# Replacements in a nanobody against a bacterial DNA repair methyltransferase

Target, methylated-DNA--protein-cysteine methyltransferase: MQHMVDYLSPVGMIEITGTEDAICSIMFSEREEIEHRVQENTPSVVQDCYHQLIEYFNGARKVFTFPIWNAGTPFQKNVWSALTSISFGETATYKEIAVAIGNEKSIRAVGNANGKNKLNIVVPCHRIIGSNGKLTGYGGGLWRKEWLLQHENVLTNKENNKN

Starting nanobody (VHH): QWQLVESGGGLVQAGGSLRLSCTASGFTFSRNYMGWYRQTAGNEREWVALIIRSGVAMYADSVKGRFTISRDNAKNTVYLQMNSLKPEDTAVYYCTAYDTDPSSSSSGIYWGQGTPVTVSS

Numbering is sequential along each chain and follows no antibody scheme. Nothing here is measured in a lab: every structure and every outcome is a computed prediction.

The site has three main parts. A target helix presents W143, E146 and W147 to the binder's CDR3, to Y33 in CDR1 and to framework residues Y37 and W47. Target L8, S9 and P10 form a largely nonpolar patch under binder W47, L50 and M58. An acidic target loop carrying E30 and E32 meets binder I52, R53 and S54 in CDR2.

Each mutant is built from and compared with the reference, meaning the best design so far. At first this is the starting nanobody.

## 1. Y33->S and G108->D

The binder bearing Y33->S and G108->D is predicted to underperform the reference by a wide margin. In the reference, binder Y33 rests against target W143, and G108 in CDR3 grazes target L142, W143 and E146. The mutant cannot be placed reliably on the target, so any explanation rests on the old contacts. Serine is probably too small to stand in for the ring, and aspartate would bring a negative charge close to E146. Either could be responsible.

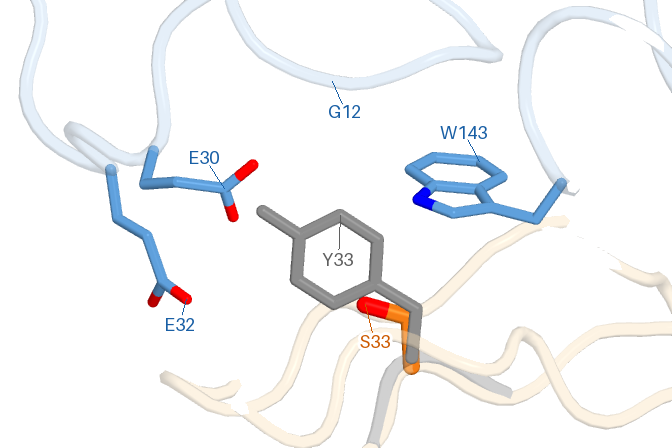
Binder Y33->S overlaid on the reference pose near target E30, E32 and W143, with the old side chain gray, the new one orange and target residues blue. In every panel, a dashed line is a polar contact in that particular model; the description keeps to bonds found in a majority of the models.

## 2. T100->I and Y110->G

In terms of predicted binding, T100->I with Y110->G is a large step backward. Both positions lie in CDR3, where T100 contacts target W143 and Y110 lies against target K162. No dependable pose emerges for the mutant. Glycine removes the ring that meets K162 and may loosen the loop, while isoleucine adds bulk beside W143. This pair does not separate the two effects.

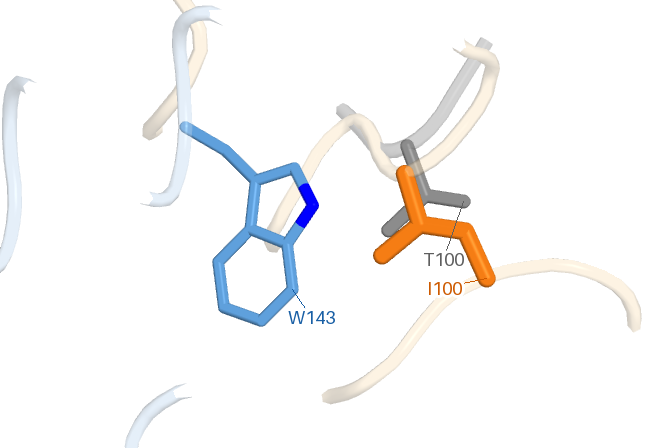
Binder T100->I beside target W143.

## 3. L50->F and D99->T

L50->F and D99->T, when placed in the reference, shift modelled binding sharply for the worse. Binder L50 in CDR2 sits against target P10, whereas D99 in CDR3 only brushes target W143. The mutant's placement is uncertain. Phenylalanine may be too bulky for the space at P10, or the aspartate may help shape CDR3 despite its marginal contact.

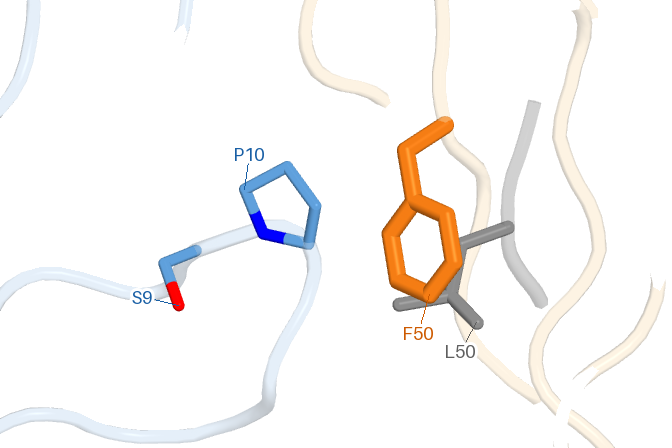
Binder L50->F beside target S9 and P10.

## 4. D99->S and I109->D

Quick pass on D99->S with I109->D: the pair seems to hurt predicted binding badly. Binder D99 is peripheral to target W143, but I109 in CDR3 fits against target E146 and W147 and hydrogen-bonds to E146 through its backbone. The mutant has no trustworthy pose. Aspartate at 109 would remove nonpolar surface and set one acid against another, a plausible cause, although the loss of D99 may contribute.

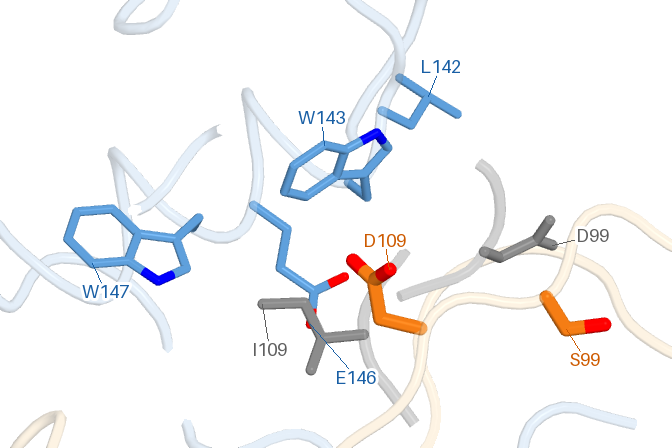
Binder I109->D and D99->S overlaid on the reference pose, with target L142, W143, E146 and W147.

## 5. R53->T and M58->L

The binder bearing R53->T and M58->L is computed to fall far short of the reference. Binder R53 forms salt bridges with target E30 and E32, and binder M58, also in CDR2, covers target L8 and S9. The new contacts cannot be read with confidence. A short, neutral threonine cannot reproduce the salt bridges, which makes it the likelier culprit, but a branched leucine might also fit poorly.

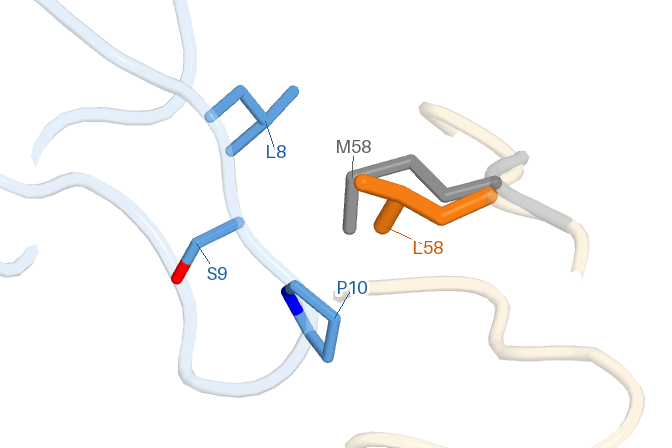
Binder M58->L overlaid on the reference pose, with target L8, S9 and P10.

## 6. Y33->Q and S105->V

For expected binding, Y33->Q with S105->V is a major loss relative to the reference. Before the replacements, binder Y33 leans on target W143, and S105 in CDR3 just reaches target L142. Afterward there is no reliable pose. Glutamine keeps hydrogen-bonding ability but, like the serine in mutant 1, has no aromatic face. Both results suggest that the ring matters, though each comes with a second replacement.

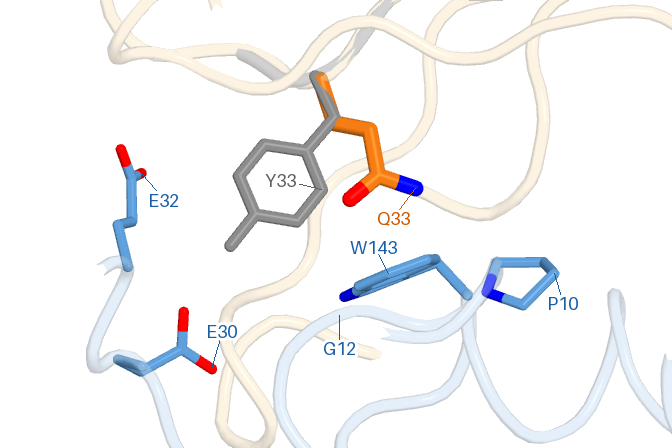
Binder Y33->Q overlaid on the reference pose, with target P10, E30, E32 and W143.

## 7. R53->Y and Y98->V

Placed in the reference, R53->Y and Y98->V give a strongly unfavorable shift in predicted binding. Binder R53 pairs with target E30 and E32, while Y98 in CDR3 touches both target W143 and W147. The mutant does not dock convincingly. Tyrosine offers size without positive charge, and valine gives up most of the ring's reach, so two parts of the interface may weaken together.

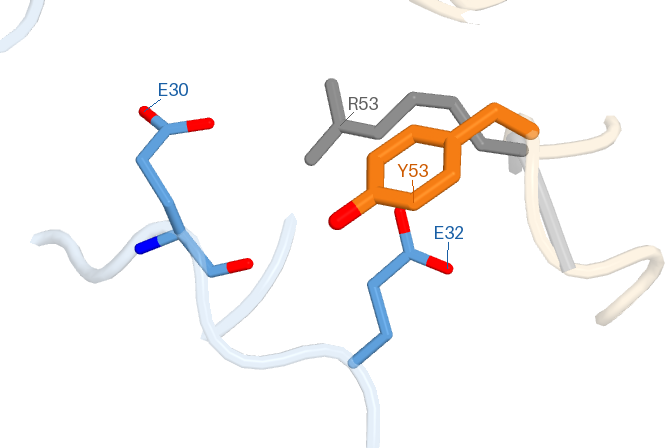
Binder R53->Y overlaid on the reference pose, with target E30 and E32.

## 8. V56->S and M58->S

Quick pass on V56->S with M58->S: the pair seems to help modelled binding greatly. Binder position 56 in CDR2 stays at the margin, now grazing target E32 as well as L8. Binder S58 gives up methionine's contact with target S9, but stays against L8 and hydrogen-bonds to its backbone.

Elsewhere, binder Y33 gains a hydrogen bond to target E30, binder I52 reaches target L8, and the backbone of binder R53 bonds to target E32. Binder E44 no longer presses against target N153. Smaller side chains may let CDR2 settle more closely, though neither replacement can be credited alone. Both carry forward into the new reference.

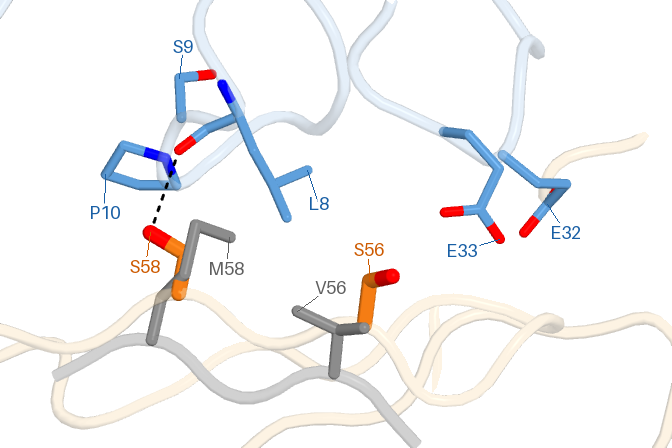
Binder M58->S and V56->S, with target L8, S9, P10, E32 and E33.

## 9. R53->K and I109->W

The binder bearing R53->K and I109->W is expected to perform far below the reference. Binder R53 now combines its salt bridges with hydrogen bonds to target E32 and the backbone of E30. Binder I109 nestles among target W143, E146 and W147. No credible pose is found for the mutant. Lysine keeps the charge but lacks arginine's broad hydrogen-bonding group, and tryptophan may be too large to fit against the helix.

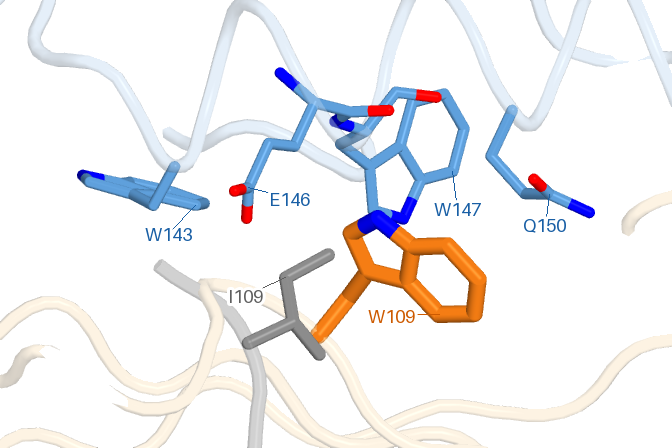
Binder I109->W, with target W143, E146, W147 and Q150.

## 10. S58->A and T100->I

In terms of computed binding, S58->A with T100->I is an improvement over the reference. Binder A58 still contacts target L8, without serine's hydrogen bond, and binder I100 lies against target W143 as threonine does in the reference. Binder R53 loses its salt bridge to target E30.

Neither lost interaction appears essential. More nonpolar side chains may suit L8 and W143, but no new contact explains the gain. Since T100->I is tolerated here, suspicion in mutant 2 moves toward Y110->G. This mutant becomes the reference, carrying S56, A58 and I100.

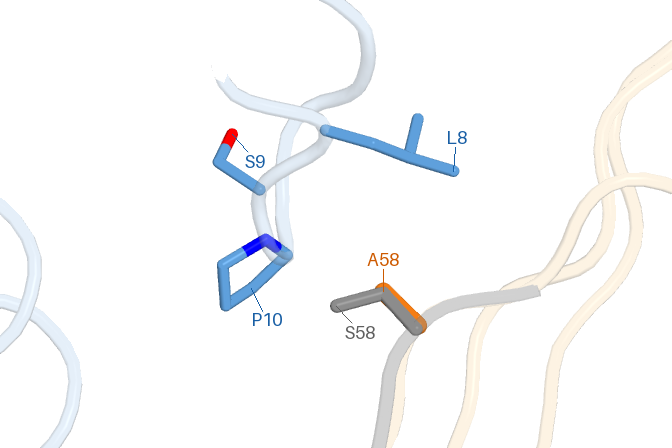
Binder S58->A beside target L8, S9 and P10.

## 11. I52->Y and I109->Q

I52->Y and I109->Q, introduced into the reference, lower predicted binding steeply. Binder I52 lies against target L8 and E32, and binder I109 against target W143, E146 and W147. The mutant's pose is unresolved. Tyrosine could crowd CDR2 away from the acidic loop, while glutamine puts a polar amide beside two tryptophans that probably favor a hydrocarbon.

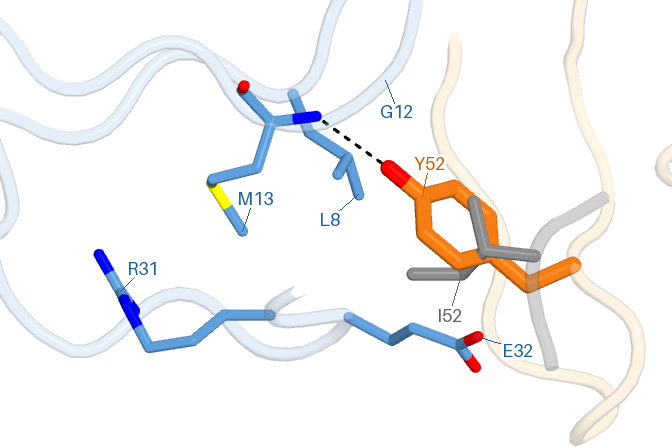
Binder I52->Y, with target L8, G12, M13, R31 and E32.

## 12. N32->F and I100->T

Quick pass on N32->F with I100->T: the pair seems to help predicted binding. Binder position 32 in CDR1 makes no lasting target contact as either residue. The restored T100 only skims target E30, whereas I100 rests on target W143. Meanwhile, binder S107 gains a hydrogen bond between its backbone and that of W143.

Direct contacts at the replaced positions do not explain the result. Phenylalanine might support a different arrangement of the binder's loops, but its effect is not isolated. The new reference carries F32, S56 and A58, with threonine back at 100.

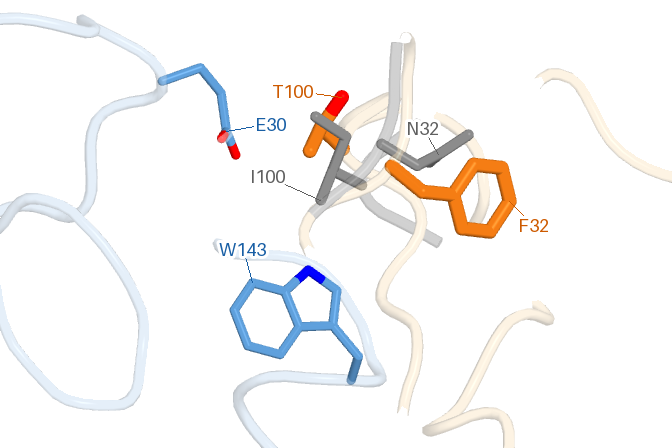
Binder I100->T and N32->F, with target E30 and W143.

## 13. S56->N and Y98->F

The binder bearing S56->N and Y98->F is predicted to underperform the reference severely. Where binder S56 hardly meets target L8 and E32, N56 hydrogen-bonds to target E33 and the backbone of E32. Binder F98 keeps the contact with target W143. Binder R53 regains its salt bridge to target E30, and binder T100 returns to W143.

Against these gains, binder W47 loses contact with target W147, and the backbone of binder I109 loses its bond to target E146. The grip on the helix may matter more than added polar contacts near the acidic loop. Whether the asparagine or the missing hydroxyl disturbs it remains open.

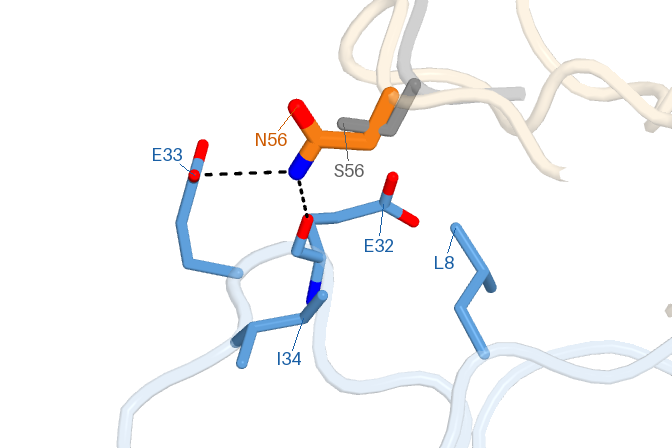
Binder S56->N, with target L8, E32, E33 and I34.

## 14. Y33->H and I109->F

In modelled binding, Y33->H with I109->F is a long step back from the reference. Binder Y33 links two parts of the site, hydrogen-bonding to target E30 while resting on W143, and binder I109 fits against the helix. The mutant yields no reliable complex. Histidine is aromatic but may be too short to make the same link. Phenylalanine, like the tryptophan in mutant 9, is hydrophobic but may have an unsuitable shape for position 109.

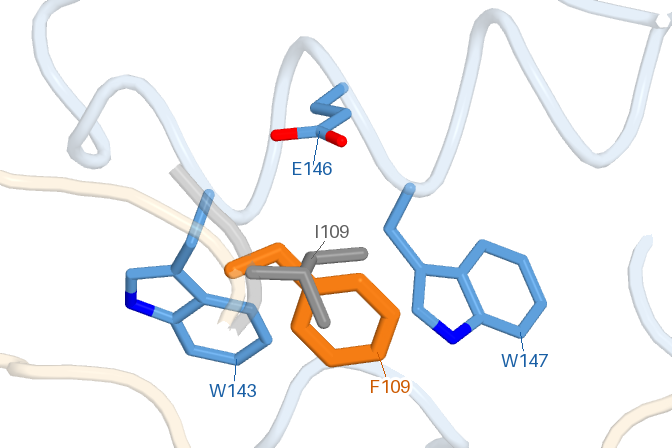
Binder I109->F overlaid on the reference pose, with target W143, E146 and W147.

## 15. R53->Q and S56->K

R53->Q and S56->K, when placed in the reference, shift expected binding very unfavorably. Binder R53 holds target E32 through a salt bridge and close contact, and bonds to the backbone of E30, whereas Q53 scarcely reaches E32. Binder K56 turns a marginal position into a salt bridge with target E33.

The pose moves, binder I52 leaves target L8, and binder S54 loses its hydrogen bonds to E32. Relocating the positive charge plausibly pulls CDR2 out of register with the acidic loop.

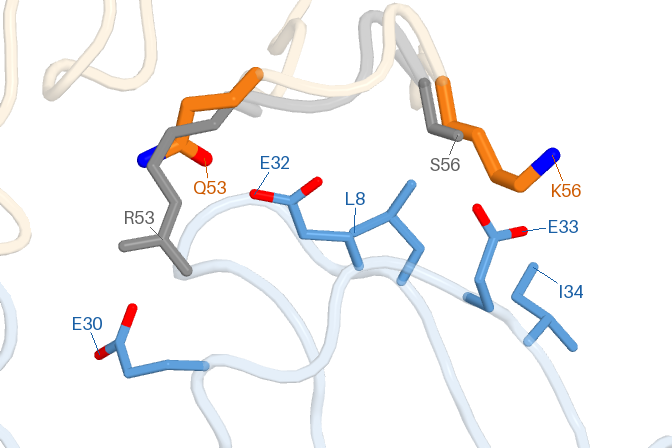
Binder R53->Q and S56->K, with target L8, E30, E32, E33 and I34.

## The final design

The best design overall is mutant 12: QWQLVESGGGLVQAGGSLRLSCTASGFTFSRFYMGWYRQTAGNEREWVALIIRSGSAAYADSVKGRFTISRDNAKNTVYLQMNSLKPEDTAVYYCTAYDTDPSSSSSGIYWGQGTPVTVSS

It differs from the start by N32->F, V56->S and M58->A. It is predicted to bind far better, and its interface is modelled with confidence.

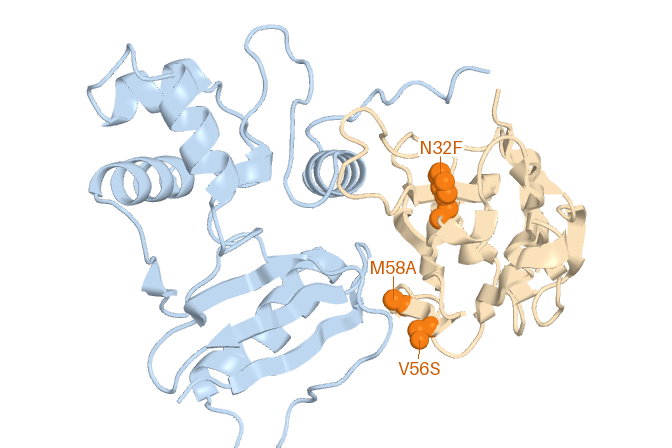
The whole final complex, with the target pale blue, the binder pale orange and side chains that differ from the start as orange spheres.

## What this target wants from a binder

All replacements come in pairs, so preferences at single positions are inferences.

At the target helix, the predictions favor aromatic binder residues around W143 and W147, namely Y33, Y37, W47 and Y98. They also favor a branched aliphatic side chain at binder 109, with backbone hydrogen bonds from binder S107 and I109 to the helix. Every mutant that replaces Y33, Y98 or I109 fares much worse, even with chemically similar substitutes.

At the acidic loop, the predictions favor arginine at binder 53, flanked by I52 and S54, all engaging target E32. The salt bridge to target E30 appears dispensable. Near target L8 and P10, they favor small residues at binder 56 and 58, serine and alanine in the best design, with leucine retained at 50. Binder F32 accompanies a gain without steady target contact.

The predictions argue against acidic residues facing target E146, larger rings at binder 50, 52 or 109, and longer side chains at binder 56 that reach for target E33. They also suggest caution in replacing binder D99 or Y110, which may support the shape of CDR3.